A protein surface that mixes aromatic and aliphatic side chains with acids and bases poses a double problem: a binder must cover the nonpolar groups without stranding charges away from water. The site considered here is of this kind, and lies on a Post-SET domain-containing protein from Actinomycetota.

Target sequence, possibly a single domain: MEAGQDWERKAFACECSDPSCRELVEITPDEHDFVRRVPNRRVVRVGHADYENERVLMEEPGRFQVVERF

Starting minibinder, 91 residues: HEKILIEILVIFMEVFKVTHKNPKSSKKRRQYRKIINLVFKSYDKIYAAKSLRAFKRTAIRYLNMVIKQLKKFPELRKVVRKLERVIKKLN

Predicted structure:
Amino acid sequence: MEAGQDWERKAFACECSDPSCRELVEITPDEHDFVRRVPNRRVVRVGHADYENERVLMEEPGRFQVVERF
Amino acid sequence: HEKILIEILVIFMEVFKVTHKNPKSSKKRRQYRKIINLVFKSYDKIYAAKSLRAFKRTAIRYLNMVIKQLKKFPELRKVVRKLERVIKKLN
């Protein structure tokens, strides 16, 4: 298993609160793992944050947002 | 100290952005992997701190360790400057 695969962008399911969302985000496994080390953080497609229940911690423009649930 | 922890998250994500973007020899990929592993460990330790005093001491310790490794790479110089500013806020 090659360590370099952790640094290549892969398609992950958008983790927004819409159960019907079928959108993907392109993010590296390292980036995704880093965000998810805090259990209430999620990676979502830009614009998919639920502002009533989440705050946006950061955004990679055109790629994804990192959100944290209250 | 939550504000500073979020700032560290953002800066550490920039490390991934830089290390994942550049073409790599096997040697450089191994060097980057070591940095990434240190970033993961550092965030875990800083996040786990239970008091403001422990948070400040742990953040200063681990951010300096990260800075020492990042300074070896010119492409990470902007990240180093950002981390140095965070350390100043903690003092």

All structures and binding changes below are computational predictions, not measurements. Each mutant is compared with the parent sequence, the best design so far, and its mutations are carried forward only where stated.

## F40Y

Binder Phe40, in helix 2, rests against target Asp30, Asp33, Phe34 and Arg37. After F40Y, predicted binding is reduced. The tyrosine keeps the Phe34 and Arg37 contacts and hydrogen-bonds to Asp30, which may not repay the cost of taking its hydroxyl out of water.

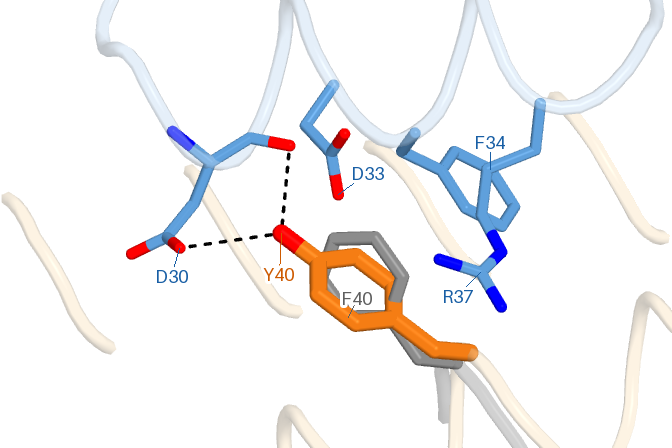
F40Y beside target Asp30, Asp33, Phe34 and Arg37, with the old side chain gray, the new one orange and target residues blue. These views use one predicted model apiece and draw its polar contacts as dashes; some don't hold up in repeat predictions, and the text doesn't count them.

## R33E and F40Q

This mutant replaces binder Phe40 together with Arg33, which forms salt bridges to target Asp6 and Asp30. The pair decreases computed affinity. Glu33 meets target Trp7 but loses those bridges, and Gln40 only grazes the ring's former partners. Either loss could be responsible.

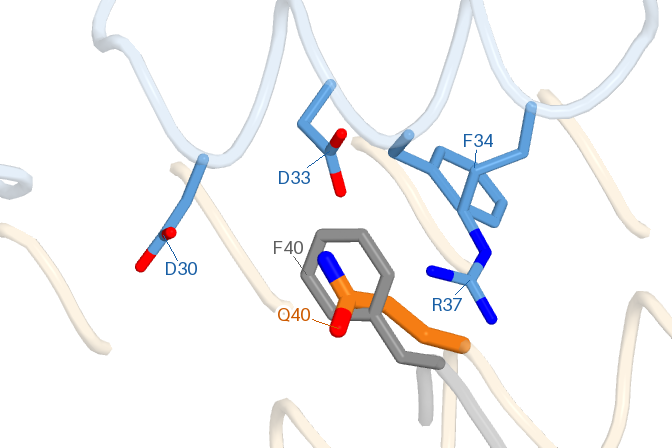
F40Q among target Asp30, Asp33, Phe34 and Arg37.

## K17R

Binder Lys17, in helix 1, pairs with target Glu60. The prediction for K17R is no appreciable change. Arginine forms the same salt bridge, so either cation appears to serve.

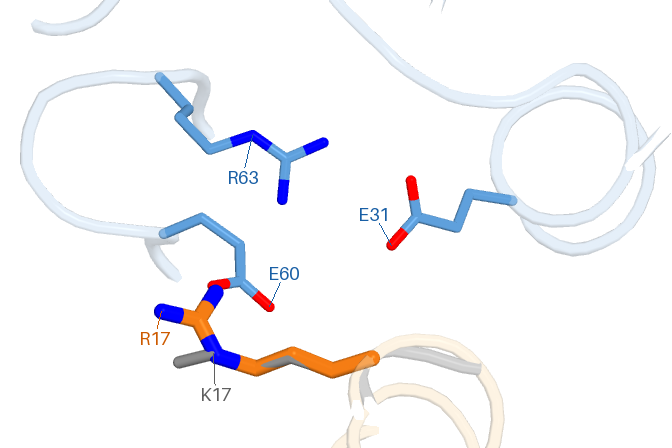
K17R near target Glu31, Glu60 and Arg63.

## L9M

Consider L9M, at a helix 1 leucine lying against target Phe34 and Leu57. It leaves modelled binding about the same. Methionine retains both partners and reaches target Met58, while binder Val39 loses contact with Phe34, possibly an even trade.

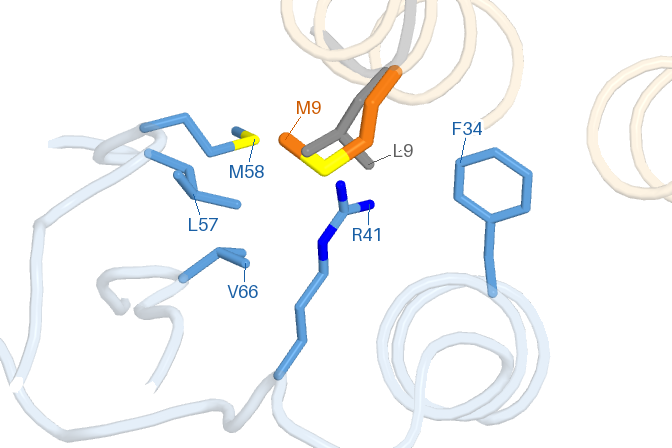
L9M with target Phe34, Leu57 and Met58.

## K24W

Binder Lys24 sits in a loop with no persistent target contact. When K24W is modelled, the complex is essentially unaffected. The indole merely brushes target Trp7, probably burying too little surface to matter.

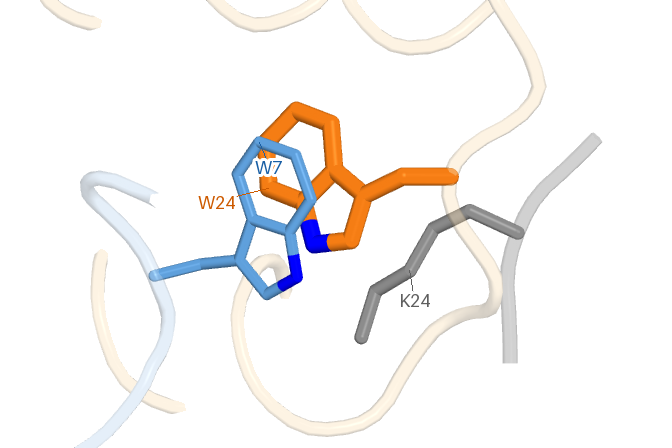
K24W and target Trp7.

## H20Q

Binder His20, in helix 1, touches target Trp7 and hydrogen-bonds to Thr28 and Asp30. After H20Q, predicted binding is about unchanged. Glutamine bonds to target Thr28 and Glu31, suggesting that the exact polar arrangement matters little.

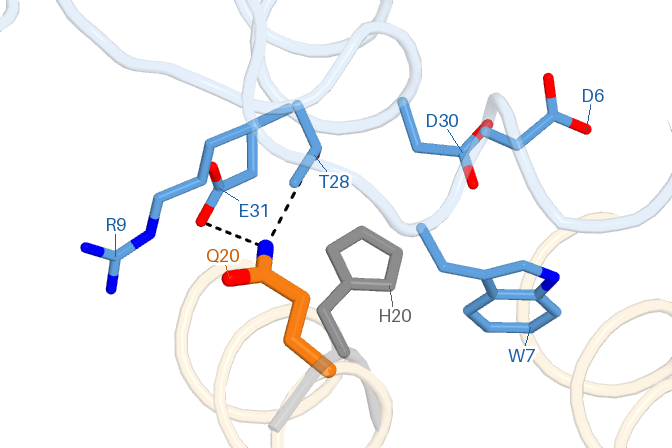
H20Q near target Trp7, Thr28, Asp30 and Glu31.

## K45R

Binder Lys45, in helix 2, has no lasting partner on the target. K45R increases computed affinity and enters the parent sequence. Arginine finds no steady partner either, so the contacts do not explain the gain.

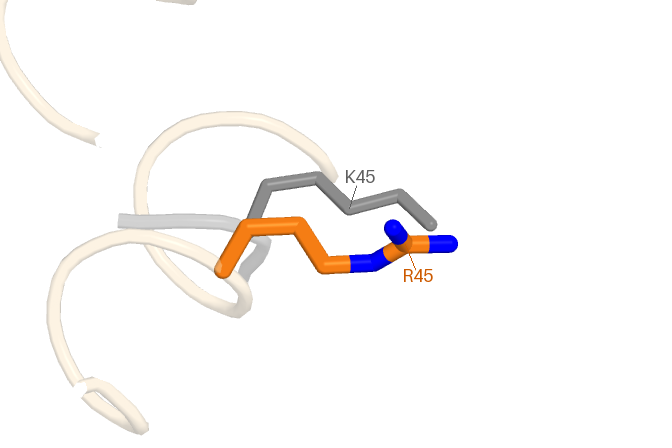
K45R, with no target residue near enough to draw.

## P23A

Binder Pro23 is a loop residue without regular target contact. The prediction for P23A is better binding, and the mutation is kept. Ala23 and binder Arg33 now lie against target Trp7, although Arg33 loses its bridge to Asp6. Removing proline's backbone constraint may let the loop settle against the indole.

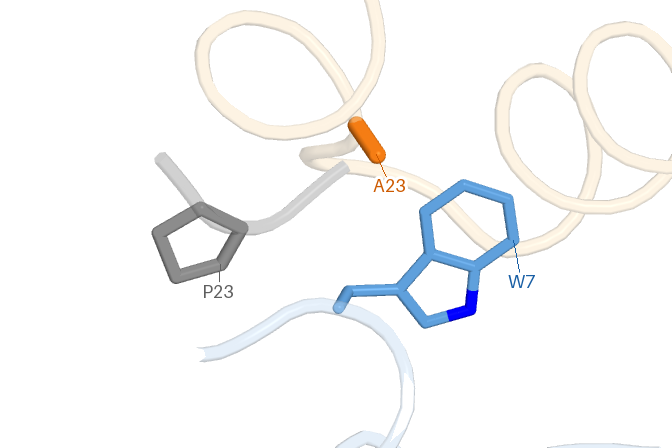
P23A beside target Trp7, with the old binder superposed on the new pose.

## H20A

Next, H20A removes the binder imidazole that contacts target Trp7, Thr28 and Asp30. It makes little difference to modelled binding. Alanine scarcely reaches Trp7 and Thr28, but binder Arg33 regains target Asp6. The histidine's hydrogen bonds seem dispensable or readily compensated.

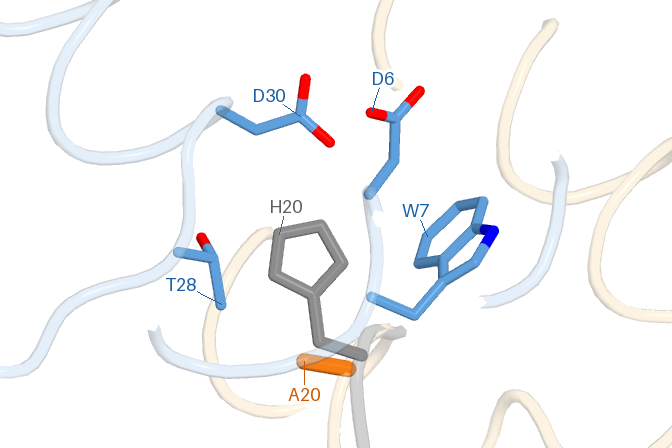
H20A near target Asp6, Trp7, Thr28 and Asp30.

## Y43Q

Binder Tyr43, in helix 2, leans on target Phe34 and hydrogen-bonds to Arg41. When Y43Q is modelled, the complex is destabilized. Glutamine still touches Phe34 and bonds to its backbone, but this apparently cannot replace the ring or the bond to Arg41.

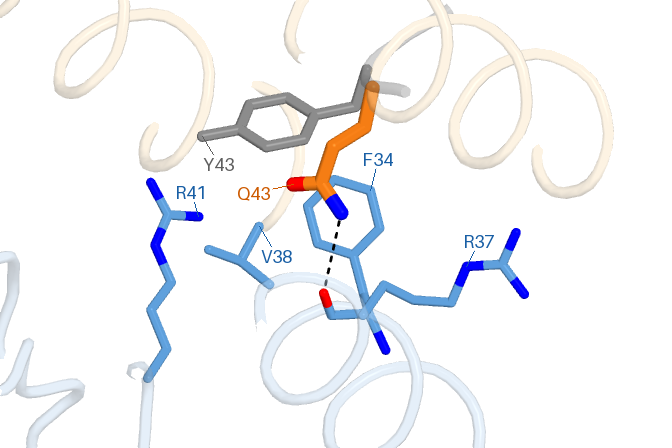
Y43Q with target Phe34, Arg37, Val38 and Arg41.

## Y43W

The same binder tyrosine, between target Phe34 and Arg41, now becomes tryptophan. Predicted binding after Y43W is roughly unchanged. The indole covers target Phe34 and Val38 without bonding to Arg41. Taken with Y43Q, this suggests that aromatic bulk matters more than that hydrogen bond.

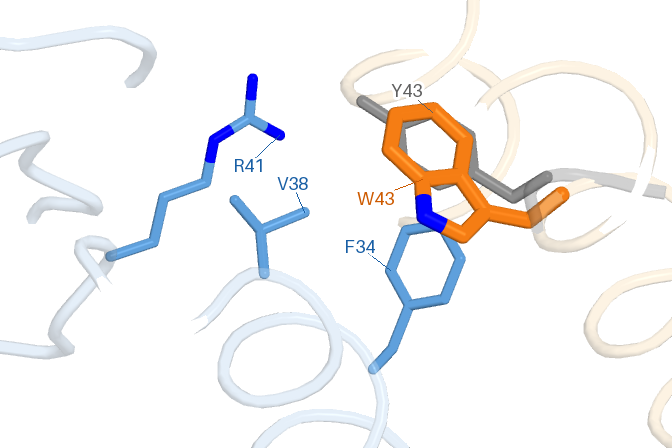
Y43W with target Phe34, Val38 and Arg41.

## V10I and Y47F

Binder Val10 touches target Met58, and binder Tyr47 touches target Val38. Together, V10I and Y47F do not noticeably alter computed affinity. Both contacts persist, consistent with nonpolar packing that needs neither the extra carbon nor the hydroxyl.

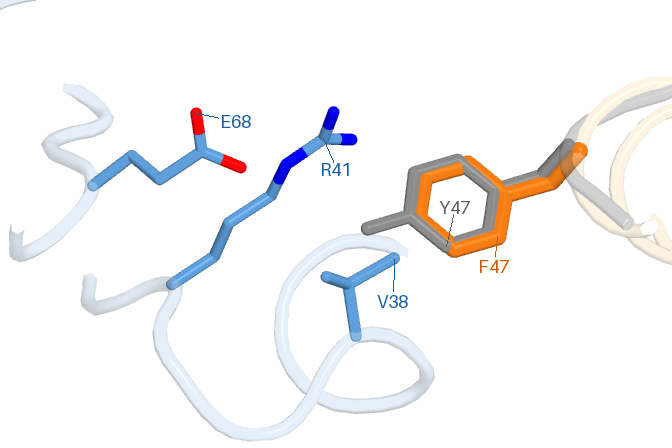
Y47F near target Val38, Arg41 and Glu68.

## E2D and F73H

Binder Glu2, in helix 1, pairs with target Arg55 but lies close to target Glu68, while the binder's loop residue Phe73 has no steady target contact. The prediction for E2D with F73H is better binding, and both join the parent sequence.

The shorter Asp2 keeps the salt bridge without approaching Glu68, plausibly easing repulsion between carboxylates. His73 still has no steady partner. Contacts also shift elsewhere, and neither mutation is tested alone, so the credit cannot be assigned.

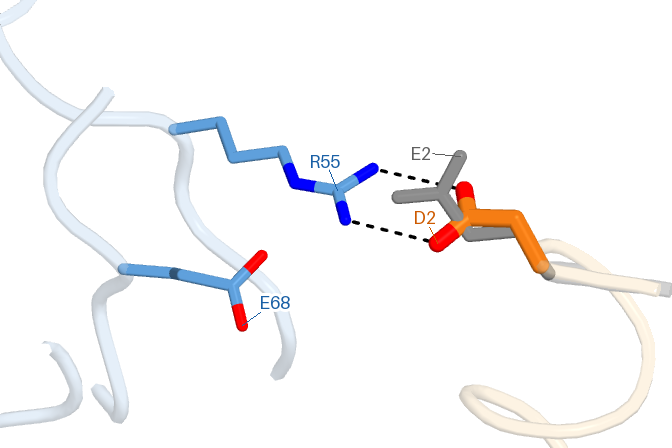
E2D with target Arg55 and Glu68.

## M13H and I36R

Consider M13H with I36R. Binder Met13, in helix 1, nestles among target Glu31, Phe34, Val35, Met58 and Phe64, and binder Ile36, in helix 2, meets target Trp7 and Asp30. The pair severely hurts modelled binding.

His13 retains only Phe34 and Met58, whereas Arg36 keeps its neighbors and adds a salt bridge to Asp30. A polar imidazole in a largely hydrophobic pocket is a plausible cause, though the arginine may contribute.

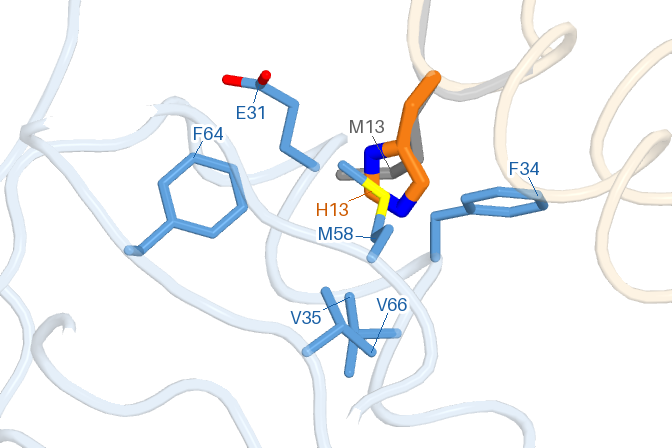
M13H among target Glu31, Phe34, Val35, Met58 and Phe64.

## H20L

In the current parent sequence, His20 rests on target Arg9 and Thr28. When H20L is modelled, the complex is about as stable as before. Leucine keeps both contacts and adds target Trp7, which binder Arg33 releases. The position again appears tolerant.

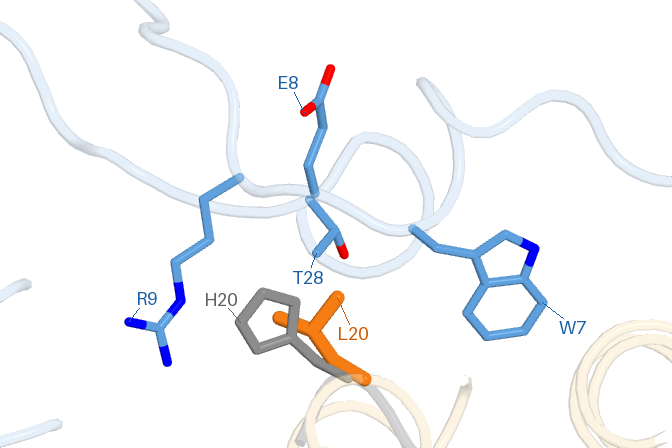
H20L near target Trp7, Arg9 and Thr28.

## R29Y and R33N

Binder Arg29 and Arg33, in helix 2, both touch target Trp7, and Arg33 also contacts target Glu2 and pairs with Asp30. After R29Y and R33N, predicted binding is reduced. Both replacements still meet Trp7, and Tyr29 reaches target Ala3, but the salt bridge disappears. Both mutants lacking Arg33 fare worse, which suggests a role for its charge, although each carries a second mutation.

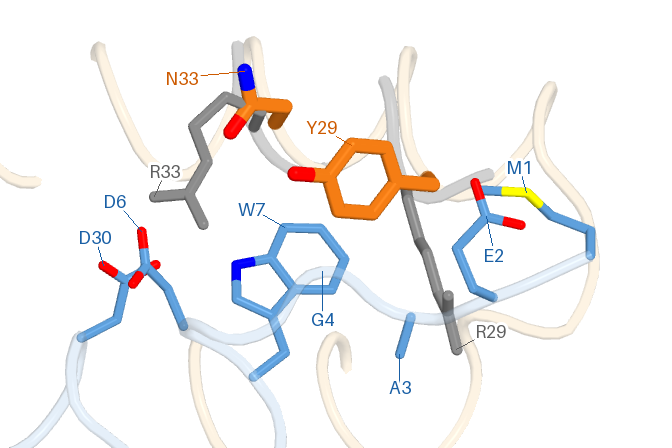
R29Y and R33N near target Glu2, Ala3, Trp7 and Asp30.

## L9R and F16Y

In helix 1, binder Leu9 contacts target Phe34 and Leu57, and binder Phe16 lies across target Asp30, Glu31 and Phe34. L9R with F16Y greatly decreases computed affinity. No reliable bound arrangement emerges, so the new contacts are unknown. Burying a charge at position 9, crowding in a hydroxyl at 16, or both could disrupt the interface.

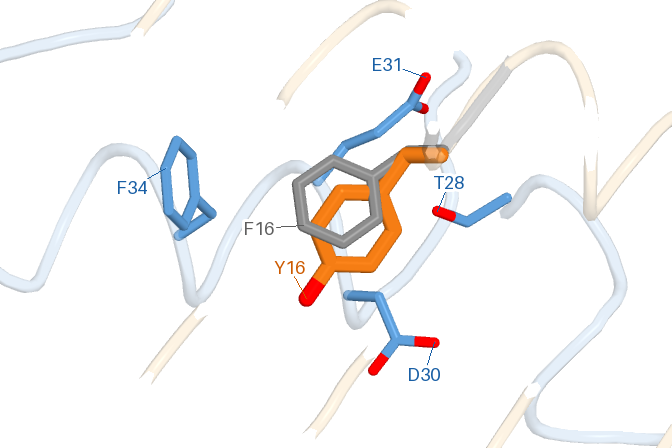
F16Y superposed on the parent's pose, near target Thr28, Asp30, Glu31 and Phe34.

## V39A

Binder Val39, in helix 2, adjoins target Phe34. The prediction for V39A is little change. Alanine hardly reaches the ring, suggesting that this contact is peripheral.

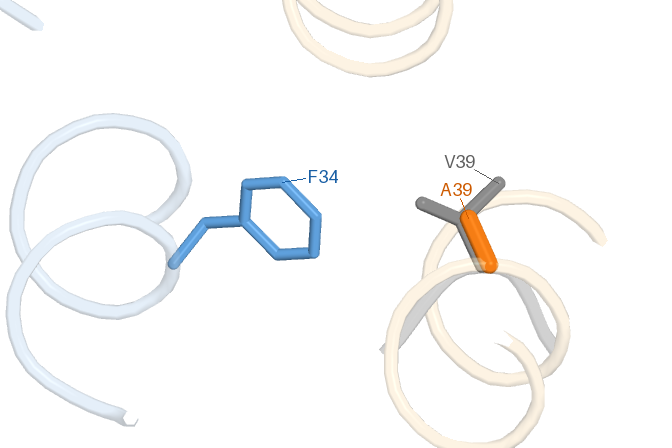
V39A and target Phe34.

## M13F and H20A

Here M13F alters the binder residue in the pocket around target Val35, Met58 and Phe64, while H20A trims the one beside target Arg9 and Thr28. The pair leaves modelled binding about the same. Phe13 keeps all of methionine's partners and adds target Val66, and Ala20 only skims the surface. Since H20A was neutral in an earlier parent, the pocket probably accepts either large hydrophobic residue.

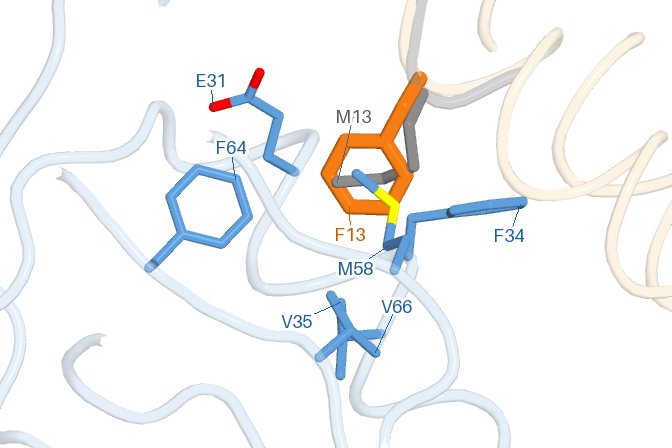
M13F among target Phe34, Val35, Met58, Phe64 and Val66.

## What the predictions favor

The best design carries E2D, P23A, K45R and F73H. It has a confidently modelled interface and is predicted to bind far better than the starting design.

Final sequence: HDKILIEILVIFMEVFKVTHKNAKSSKKRRQYRKIINLVFKSYDRIYAAKSLRAFKRTAIRYLNMVIKQLKKHPELRKVVRKLERVIKKLN

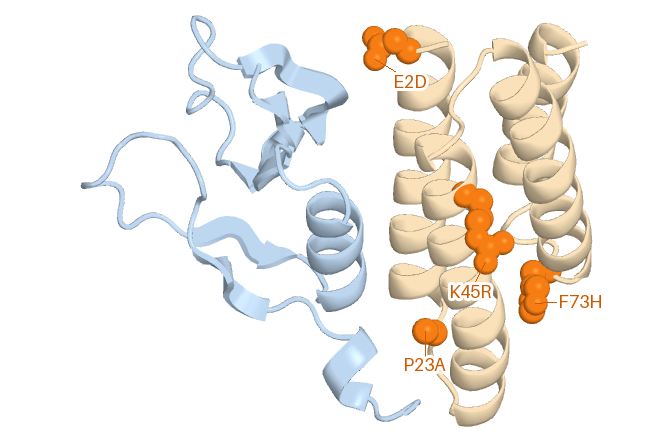
The final complex, with the target pale blue, the binder pale orange and the mutated side chains as orange spheres.

The predictions favor a binder whose two helices enclose target Phe34 in nonpolar side chains, here Leu9, Phe12, Met13, Phe16, Phe40 and Tyr43. Binder position 9 accepts leucine or methionine, 13 methionine or phenylalanine, and 43 tyrosine or tryptophan, while 40 prefers phenylalanine even to tyrosine. Target Trp7 offers a second packing surface, where alanine serves better than proline at binder position 23.

Around this core, the favored design matches charges: binder Asp2 and Asp44 face target Arg55 and Arg37, and binder Lys17 and Arg33 face target Glu60 and Asp30. Arginine at binder position 45 is favored for no evident reason, while 20 and 39 tolerate substitution. The models argue against adding polarity to the core, even when a new hydrogen bond results, and more tentatively against removing the positive charge at binder position 33 or placing an acid close to target Glu68.